Interviewer: What is the target, and where does the binder sit?

Designer: It is the transcriptional repressor NrdR from Methylibium petroleiphilum. The site is a mostly helical surface with an adjoining loop, and the binder is a 71-residue helical miniprotein. All the structures and binding effects here come from computation, not measurement.

Interviewer: The target sequence is: MRCPFCGHEDTQVAETRESDEGDVIRRRRRCPSCDKRFTTYERAELAMPAIVKKDGSRSEFDRSKIRASMMLALRKRPVSIDQVEAALGRIEEKMLATAANEVPSAKIGEMVMRELKKLDKVAYVRFASVYRSFEGVDEFSRLIKDI

The starting binder, our first parent sequence, is: GSIILELQIEPKAILKARKENRARNKAILEAVLEEYEGEDDEETIEILEDALEFLEDYENIEELFEDFDWR

Predicted starting complex, target first:
């Protein structure tokens, strides 16, 4: 591996450790040219599908943005952080199960809405009121009758 | 008062469209709440009132939810 400080190509591994779950490998390296030390981490890169919006624009899947949106909708609601993390995990599993390189943003919004509906009715309606583009009163009324 | 942040032309057009959608959804929500006034469904009325307050408290909330565009 190339030294990040001086560019020497053959840095040496002094120590290797594996995490308890076996999913991360930590290595301590030393450059024989400049004598500097650094640490590298090795983990699987999971290729989440890109998000495609209605206007055709693309963005990367960002778990932290989805969590923040859910947490905002759940503000002051009796829902634990563990419940939110479990819901995020189910959304990620569904994203990976699509086997597609791209997912419409509307599909992600549907996944979030389904999870919120199971977690808390208030948060579900809060989220819908911000992000759904309702055609009129009838569409919103149907959503309310189904809570 | 609303505060509109000056952004690049493309983000500014997106922000305007979201503000218009929010205003439309607020008007729809108010109309639905009016249909429920006088009914015996206090839980639904409270949920609708809470959603209206939520919309009013977070003028730029759409930026956090920008990845959820299904219409």
């Amino acid at each position: 591996m190339r030294c990040p400080f001086c560019g020497h190509e053959d840095t040496q591994v002094a120590e290797t450790r594996e995490s308890d779950e076996g999913d991360v490998i930590r290595r301590r390296r030393r450059c024989p040219s400049c004598d500097k030390r650094f640490t590298t981490y090795e983990r699987a890169e999971l290729a989440m599908p890109a998000i495609v919006k209605k206007d055709g624009s693309r963005s990367e899947f960002d778990r932290s943005k989805i969590r923040a949106s859910m947490m905002l909708a759940l503000r002051k609601r009796p829902v634990s952080i563990d419940q939110v993390e479990a819901a995020l995990g189910r959304i990620e599993e569904k994203m990976l199960a699509t086997a597609a390189n791209e997912v419409p943003s509307a599909k992600i919004g549907e996944m979030v809405m389904r999870e919120l509906k199971k977690l808390d009715k208030v948060a579900y309606v809060r989220f819908a009121s911000v992000y759904r583009s309702f055609e009129g009163v009838d569409e919103f009324s149907r959503l309310i009758k189904d809570i | 008062g609303s505060i509109i942040l000056e952004l690049q032309i493309e983000p500014k057009a997106i922000l305007k469209a979201r503000k218009e959608n929010r205003a439309r959804n607020k008007a729809i929500l108010e109309a639905v709440l009016e249909e429920y006034e006088g009914e015996d469904d206090e839980e639904t009325i409270e949920i609708l009132e809470d959603a209206l307050e939520f919309l009013e408290d977070y003028e730029n909330i759409e930026e956090l939810f920008e990845d959820f565009d299904w219409r």

Swapped residues are always the binder's, and the partners they touch are the target's. Tell me whether leucine 29 to isoleucine, phenylalanine 54 to tyrosine and leucine 55 to isoleucine affect binding.

Designer: Leu29, in helix 2, rests on Phe140. In helix 3, Phe54 lies against Leu72, Ala73, Arg126 and Val130, and Leu55 against Ser129 and Val130. Predicted binding improves, and this candidate becomes the parent sequence. Tyr54 keeps the ring's partners, Ile29 adds Ser129, and Ile55 gives up Val130, which the binder's Arg22 now touches. The helices may fit better, though no single swap can be credited.

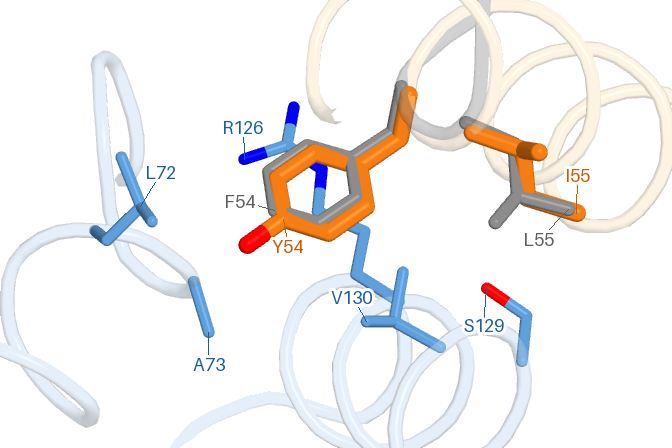
Phenylalanine 54 to tyrosine and leucine 55 to isoleucine, old side chains gray and new orange, with target Leu72, Arg126, Ser129 and Val130 in blue. In every panel, a dashed line is a polar contact in that particular model; the text goes by what most predictions agree on, which may be fewer bonds.

Interviewer: Does a candidate with isoleucine 55 to valine, glutamate 66 to alanine and arginine 71 to tyrosine retain less affinity?

Designer: Ile55 touches Ser129, Glu66 has no steady partner, and the terminal Arg71 grazes Lys54, Ala106 and Ser133. Yes, it is predicted to retain less. Val55 keeps Ser129, while the backbones of Ala66 and Tyr71 hydrogen-bond to Lys53 and Lys54. These contacts don't explain the loss.

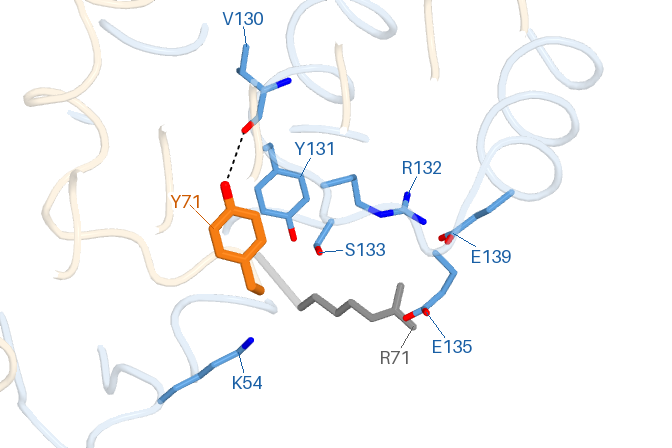
Arginine 71 to tyrosine, with target Lys54, Arg132 and Glu139.

Interviewer: Determine whether binding rises after aspartate 67 to alanine, phenylalanine 68 to valine and tryptophan 70 to isoleucine.

Designer: In helix 4, Asp67 pairs with Lys53, and Phe68 touches Ser69, Ile108, Phe127 and Tyr131. In the tail, Trp70 spans Gly109, Glu110, Met113, Tyr131 and Arg132. Yes, predicted binding rises, giving a new parent sequence. The binder shifts, Ala67 loses the salt bridge, and Val68 moves to Ala68 and Ser69. Ile70 settles among Lys65, Ile66, Val112, Phe127 and Tyr131. Shrinking residue 68 may free this largely hydrophobic pocket for isoleucine.

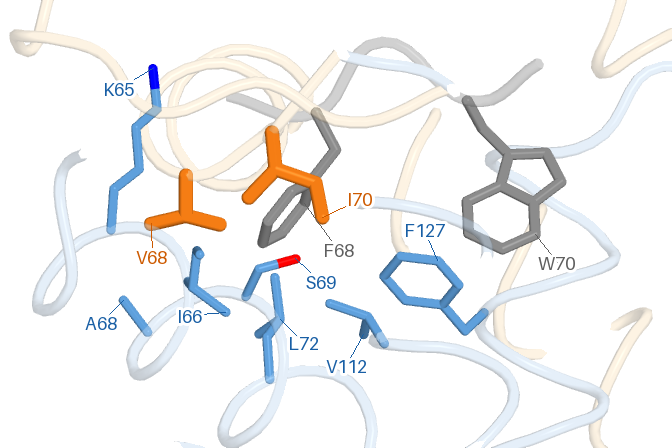
Tryptophan 70 to isoleucine and phenylalanine 68 to valine, old binder overlaid on the new pose, with target Ile66, Ser69 and Phe127.

Interviewer: Are aspartate 50 to serine, glutamate 59 to aspartate and aspartate 69 to serine an upgrade?

Designer: Asp50, in helix 3, touches Val122 and forms a salt bridge with Arg126. Glu59 has no steady partner. Asp69 touches Tyr131, and its backbone bonds to Lys65. No, they are a large predicted downgrade. The binder moves, none of the new residues holds a contact, and its Phe65 and Val68 lose their packing, suggesting that helix 4 comes unseated.

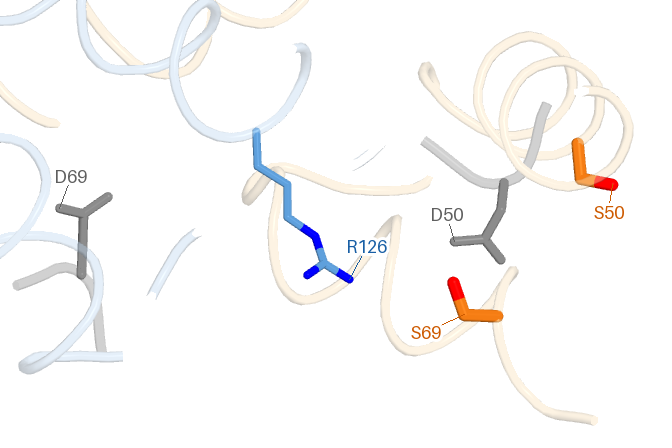
Aspartates 50 and 69 to serine, old binder overlaid on the new pose, with target Arg126.

Interviewer: Evaluate the same two serine swaps with isoleucine 3 to tyrosine.

Designer: Ile3, in helix 1, makes no lasting contact, and the aspartates have the partners just described. This candidate probably underperforms the parent sequence. Tyr3 stays free, Ser50 hydrogen-bonds to Arg126, and Ser69 only brushes Lys65. A looser tail may be the cost.

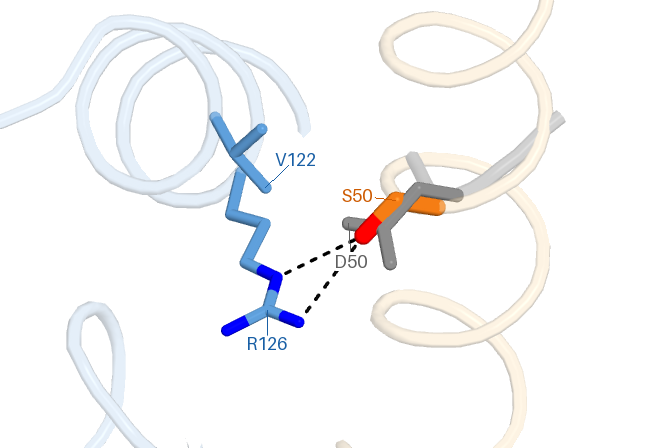
Aspartate 50 to serine, with target Val122 and Arg126.

Interviewer: Tell me whether asparagine 21 to aspartate, asparagine 25 to histidine and aspartate 50 to asparagine affect binding.

Designer: From helix 2, Asn21 hydrogen-bonds to Ser133 and the Arg132 backbone, and Asn25 to the backbones of Ser129 and Arg132. Asp50 pairs with Arg126. Predicted binding weakens sharply. His25 keeps its backbone partners and Asn50 hydrogen-bonds to Arg126, but Asp21 detaches, perhaps because aspartate lacks the amide's hydrogen-bond donor.

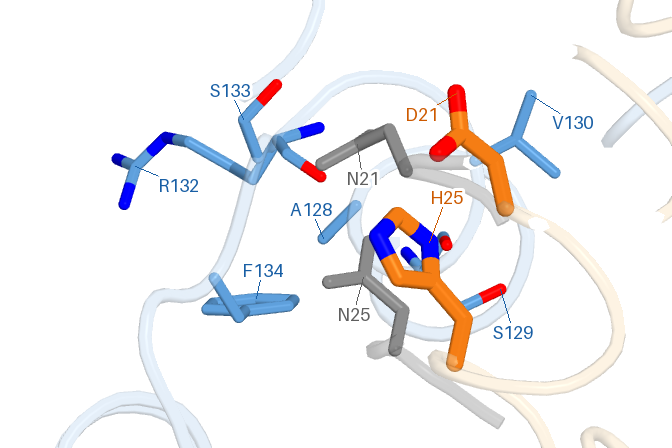
Asparagine 25 to histidine and asparagine 21 to aspartate, with target Ser129, Arg132 and Ser133.

Interviewer: Do isoleucine 29 to valine, tyrosine 36 to tryptophan and isoleucine 47 to leucine leave less affinity?

Designer: Ile29 touches Ser129 and Phe140, Tyr36 grazes Ile144 and Lys145, and Ile47 in helix 3 meets Lys121, Val125 and Ile147. Yes, far less is predicted. Trp36 packs more closely, but Val29 keeps only Phe140 and Leu47 only Val125. The thinner packing may outweigh the gain at the edge.

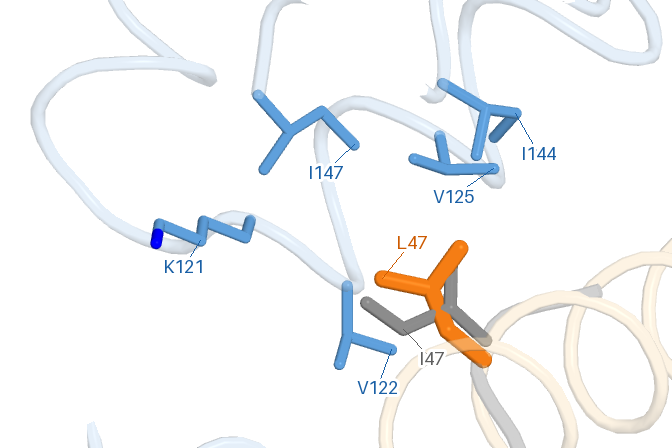
Isoleucine 47 to leucine, with target Lys121, Val125 and Ile147.

Interviewer: Determine whether binding rises after arginine 24 to glutamine, valine 68 to asparagine and aspartate 69 to isoleucine.

Designer: Arg24 bonds to Ser133, Val68 touches Ala68 and Ser69, and Asp69 holds Lys65 and Tyr131. No, computed binding falls. Gln24 bonds to the Phe134 backbone instead, Asn68 moves to Tyr131, and Ile69 to Ile66. Reversing the nonpolar and polar pattern at 68 and 69 may misalign the tail.

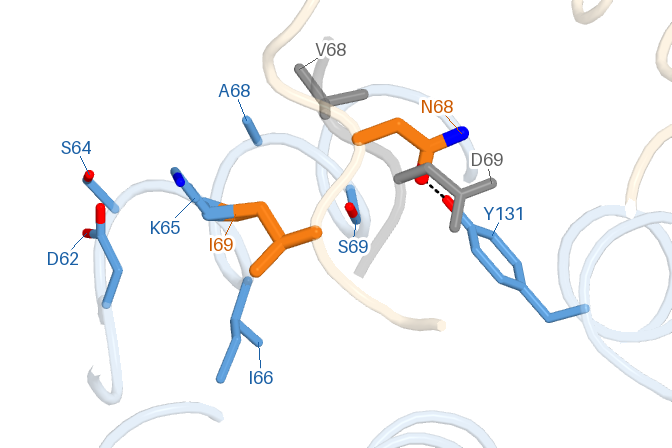
Aspartate 69 to isoleucine and valine 68 to asparagine, with target Lys65, Ile66 and Tyr131.

Interviewer: Are serine 2 to asparagine, leucine 5 to glutamate and tyrosine 54 to phenylalanine an upgrade?

Designer: Only Tyr54 has steady partners: Ala73, Arg126 and Val130. No, this is a predicted downgrade. Phe54 keeps them and adds Leu72, while the other new residues stay free. The binder shifts and its Arg24 loses Ser133, but the ring's own contacts offer no explanation.

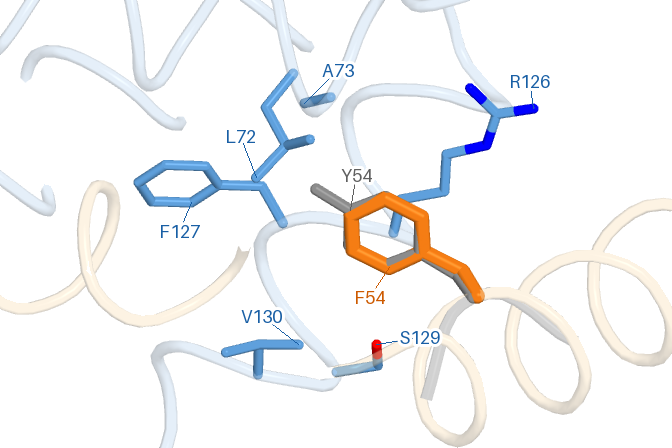
Tyrosine 54 to phenylalanine, with target Leu72, Ala73, Arg126 and Val130.

Interviewer: Evaluate asparagine 25 to lysine, valine 68 to leucine and isoleucine 70 to threonine.

Designer: Asn25 bonds to the target backbone, Val68 rests on Ala68 and Ser69, and Ile70 fills the hydrophobic pocket. The candidate is expected to underperform badly. Lys25 still bonds to backbone and Leu68 reaches Phe127, but Thr70 leaves the pocket, plausibly too small and polar for it. The binder's Asn21 also loses its hold.

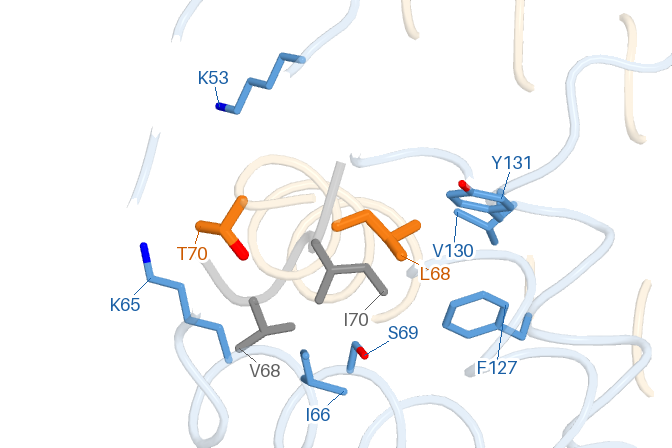
Isoleucine 70 to threonine and valine 68 to leucine, with target Ile66, Phe127 and Tyr131.

Interviewer: Tell me whether isoleucine 4 to leucine, alanine 51 to leucine and isoleucine 70 to methionine affect binding.

Designer: Ile4 has no lasting contact, Ala51 in helix 3 skims Val125 and Ser129, and Ile70 occupies its pocket. Modelled binding weakens greatly. Leu51 presses on Val125, Arg126, Ser129 and Phe140, while Met70 touches Ile66 and Ile108 but misses the aromatic rings. The bulk at 51 may push the binder out of position despite the added contacts.

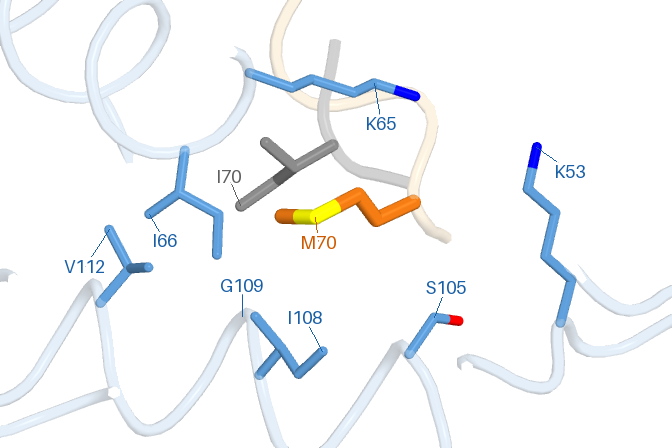
Isoleucine 70 to methionine, with target Ile66, Ser105 and Ile108.

Interviewer: Does a candidate with serine 2 to asparagine, arginine 24 to tyrosine and tyrosine 54 to aspartate retain less affinity?

Designer: Ser2 is free, Arg24 bonds to Ser133, and Tyr54 covers Ala73, Arg126 and Val130. Yes, it is predicted to retain much less. Tyr24 bonds to the Phe134 backbone. Asp54 gains salt bridges to Arg75 and Arg126 but abandons Ala73 and Val130, so charge pairing seems a poor substitute for the ring.

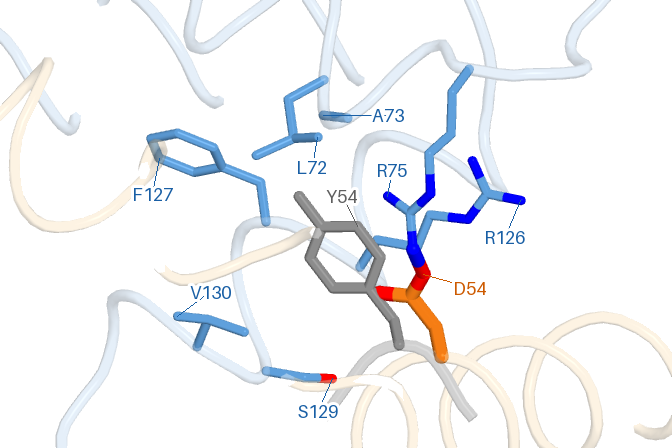
Tyrosine 54 to aspartate, with target Arg75, Arg126 and Val130.

Interviewer: Determine whether binding rises after isoleucine 14 to valine, isoleucine 28 to leucine and isoleucine 55 to glutamate.

Designer: In helix 2, Ile14 grazes the target's Asp55, and Ile28 sits on Phe134, Gly136, Val137 and Phe140. The binder's Ile55 touches Ser129. No, predicted binding falls steeply. Leu28 loses Gly136, and neither Val14 nor Glu55 holds a partner. A carboxylate may be costly to bury at 55.

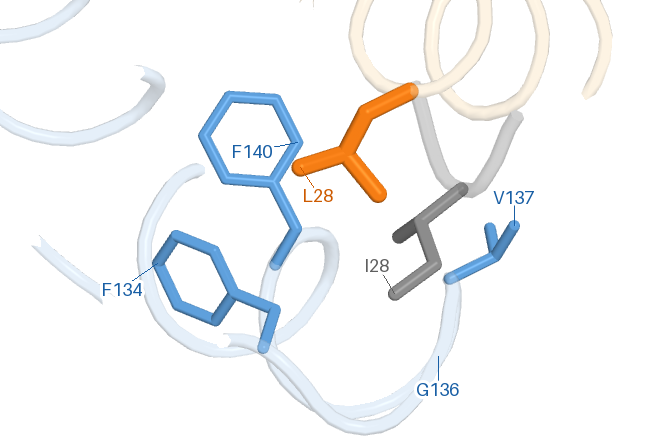
Isoleucine 28 to leucine, with target Phe134, Gly136, Val137 and Phe140.

Interviewer: Are arginine 24 to lysine, aspartate 50 to serine and isoleucine 61 to leucine an upgrade?

Designer: Arg24 bonds to Ser133, Asp50 meets Val122 and Arg126, and Ile61, in a loop, has no steady partner. Yes, they are a predicted upgrade, and all enter the parent sequence. Lys24 bonds to both Ser133 and the Phe134 backbone, which may secure the target's loop. Ser50 hydrogen-bonds to Arg126, and Leu61 stays free. The salt bridge thus looks dispensable, casting suspicion on the binder's Ser69 in the earlier serine candidates.

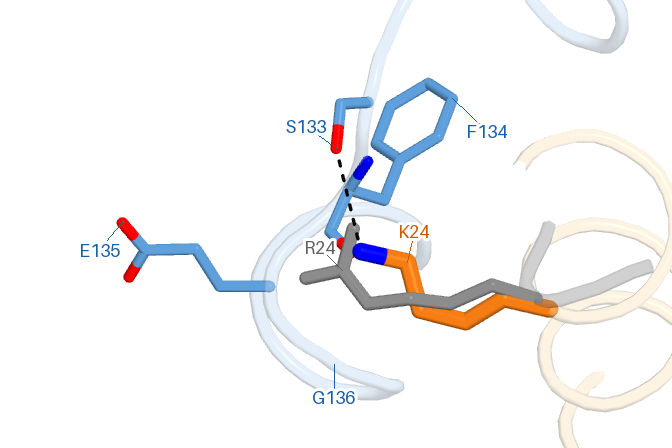
Arginine 24 to lysine, with target Ser133 and Phe134.

Interviewer: Evaluate proline 11 to arginine, tyrosine 54 to phenylalanine and isoleucine 70 to tryptophan.

Designer: Pro11 is free, Tyr54 touches Leu72, Ala73, Arg126 and Val130, and Ile70 now contacts Ile66, Ile108, Val112, Phe127 and Tyr131. The candidate is expected to fall far short of the parent sequence. Arg11 finds no partner and Phe54 keeps the ring's, but Trp70 slides toward Ser105 and Gly109, losing Ile66, Val112 and Phe127. It may be too bulky to sit as isoleucine does.

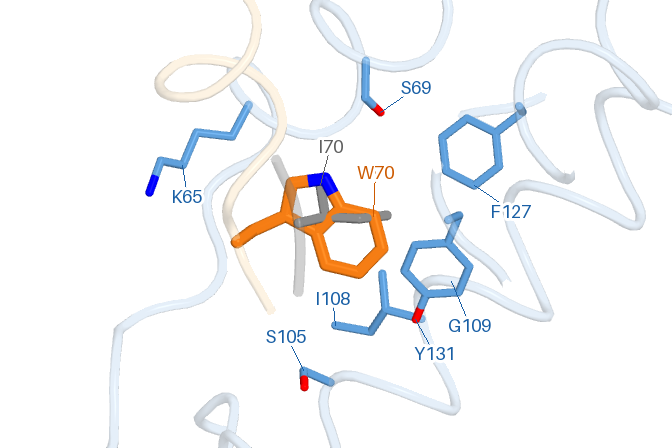
Isoleucine 70 to tryptophan, with target Ser105, Ile108, Phe127 and Tyr131.

Interviewer: Tell me whether alanine 31 to aspartate, tyrosine 36 to glutamate and glutamate 43 to aspartate affect binding.

Designer: Ala31 brushes Val137, Tyr36 brushes Ile144 and Lys145, and Glu43 forms a salt bridge with Lys121. Predicted binding weakens drastically, and the binder cannot be placed reliably, so its new contacts are unknown. Acids beside hydrophobic residues and a shorter reach toward Lys121 are possible causes.

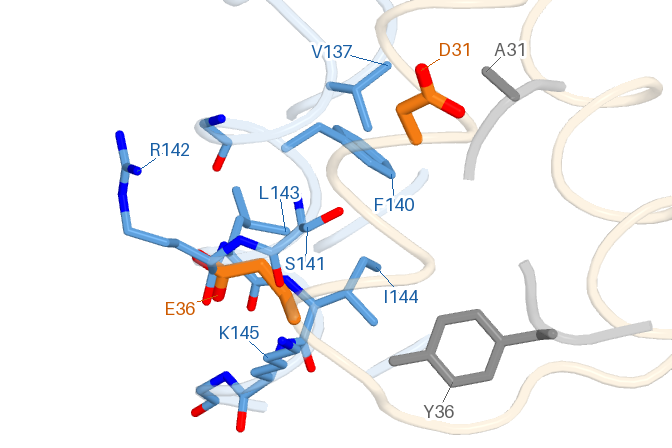
Tyrosine 36 to glutamate and alanine 31 to aspartate, overlaid on the parent's pose, with target Val137, Ile144 and Lys145.

Interviewer: Do isoleucine 29 to leucine, tyrosine 54 to phenylalanine and valine 68 to phenylalanine leave less affinity?

Designer: Ile29 touches Phe140, Tyr54 the patch around Val130, and Val68 the target's Ala68 and Ser69. Yes, computed affinity is far lower. Leu29 and Phe54 keep their partners, while Phe68 enters the pocket that the binder's Ile70 fills in the parent. The two may compete, shifting the binder and costing contacts along helices 2 and 3.

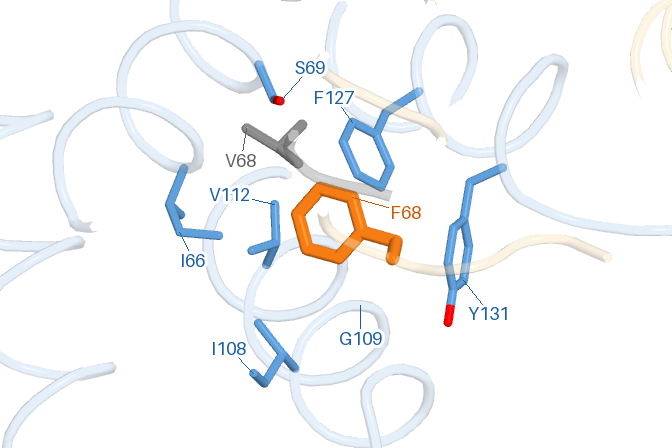
Valine 68 to phenylalanine, old binder overlaid on the new pose, with target Ile108, Val112, Phe127 and Tyr131.

Interviewer: Determine whether binding rises after isoleucine 28 to leucine, isoleucine 47 to threonine and tyrosine 58 to leucine.

Designer: Ile28 lies on Phe134, Gly136, Val137 and Phe140, Ile47 on Val125 and Ile147, and Tyr58 on Val130. No, predicted binding drops a long way. Both leucines keep those partners, but Thr47 trades Ile147 for Val122, and the binder's Glu43 loses Lys121. A smaller, polar residue at 47 may anchor helix 3 less well.

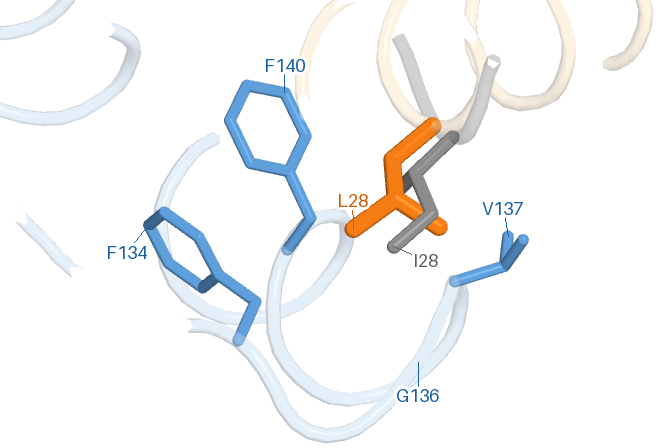
Isoleucine 28 to leucine, with target Phe134, Gly136, Val137 and Phe140.

Interviewer: Which design comes out best overall?

Designer: The one carrying Lys24, Ile29, Ser50, Tyr54, Ile55, Leu61, Ala67, Val68 and Ile70. It is predicted to bind far better than the start, with a confidently modelled interface. Its sequence is: GSIILELQIEPKAILKARKENRAKNKAIIEAVLEEYEGEDDEETIEILESALEYIEDYENLEELFEAVDIR

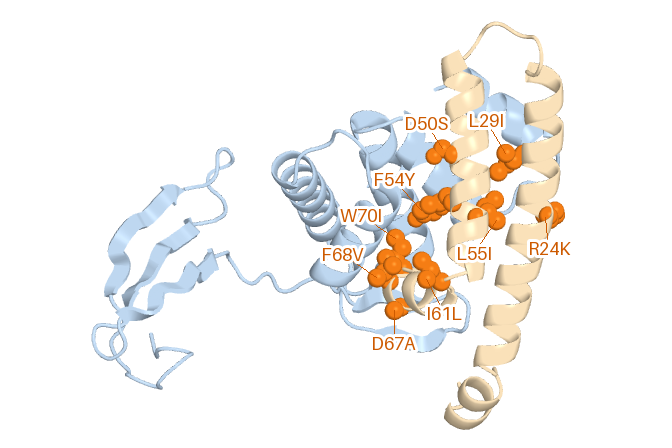
The final complex, target pale blue and binder pale orange, with side chains that differ from the start as orange spheres.

Interviewer: What does this target want from a binder?

Designer: The swaps come in groups, so each preference is an inference. The predictions favor hydrogen-bond donors facing the target's loop from Arg132 to Phe134, here the binder's Asn21, Lys24 and Asn25. They favor branched hydrophobic residues at binder positions 28, 29, 32, 47 and 48, over the target's Val125, Val137, Phe140 and Ile144. Along helix 3, they favor Glu43 opposite Lys121, a hydrogen-bond partner for Arg126 at 50, a small Ala51, Tyr54 over Val130 and a nonpolar Ile55. Toward the tail, they favor a small Val68, a retained Asp69, and Ile70 in the pocket lined by the target's Phe127 and Tyr131.

They disfavor extra bulk at binder positions 51 and 68, polar or oversized residues at 70, and acids at 21 or against the hydrophobic patches. An added contact or salt bridge is not enough when the rest of the binder loses its fit.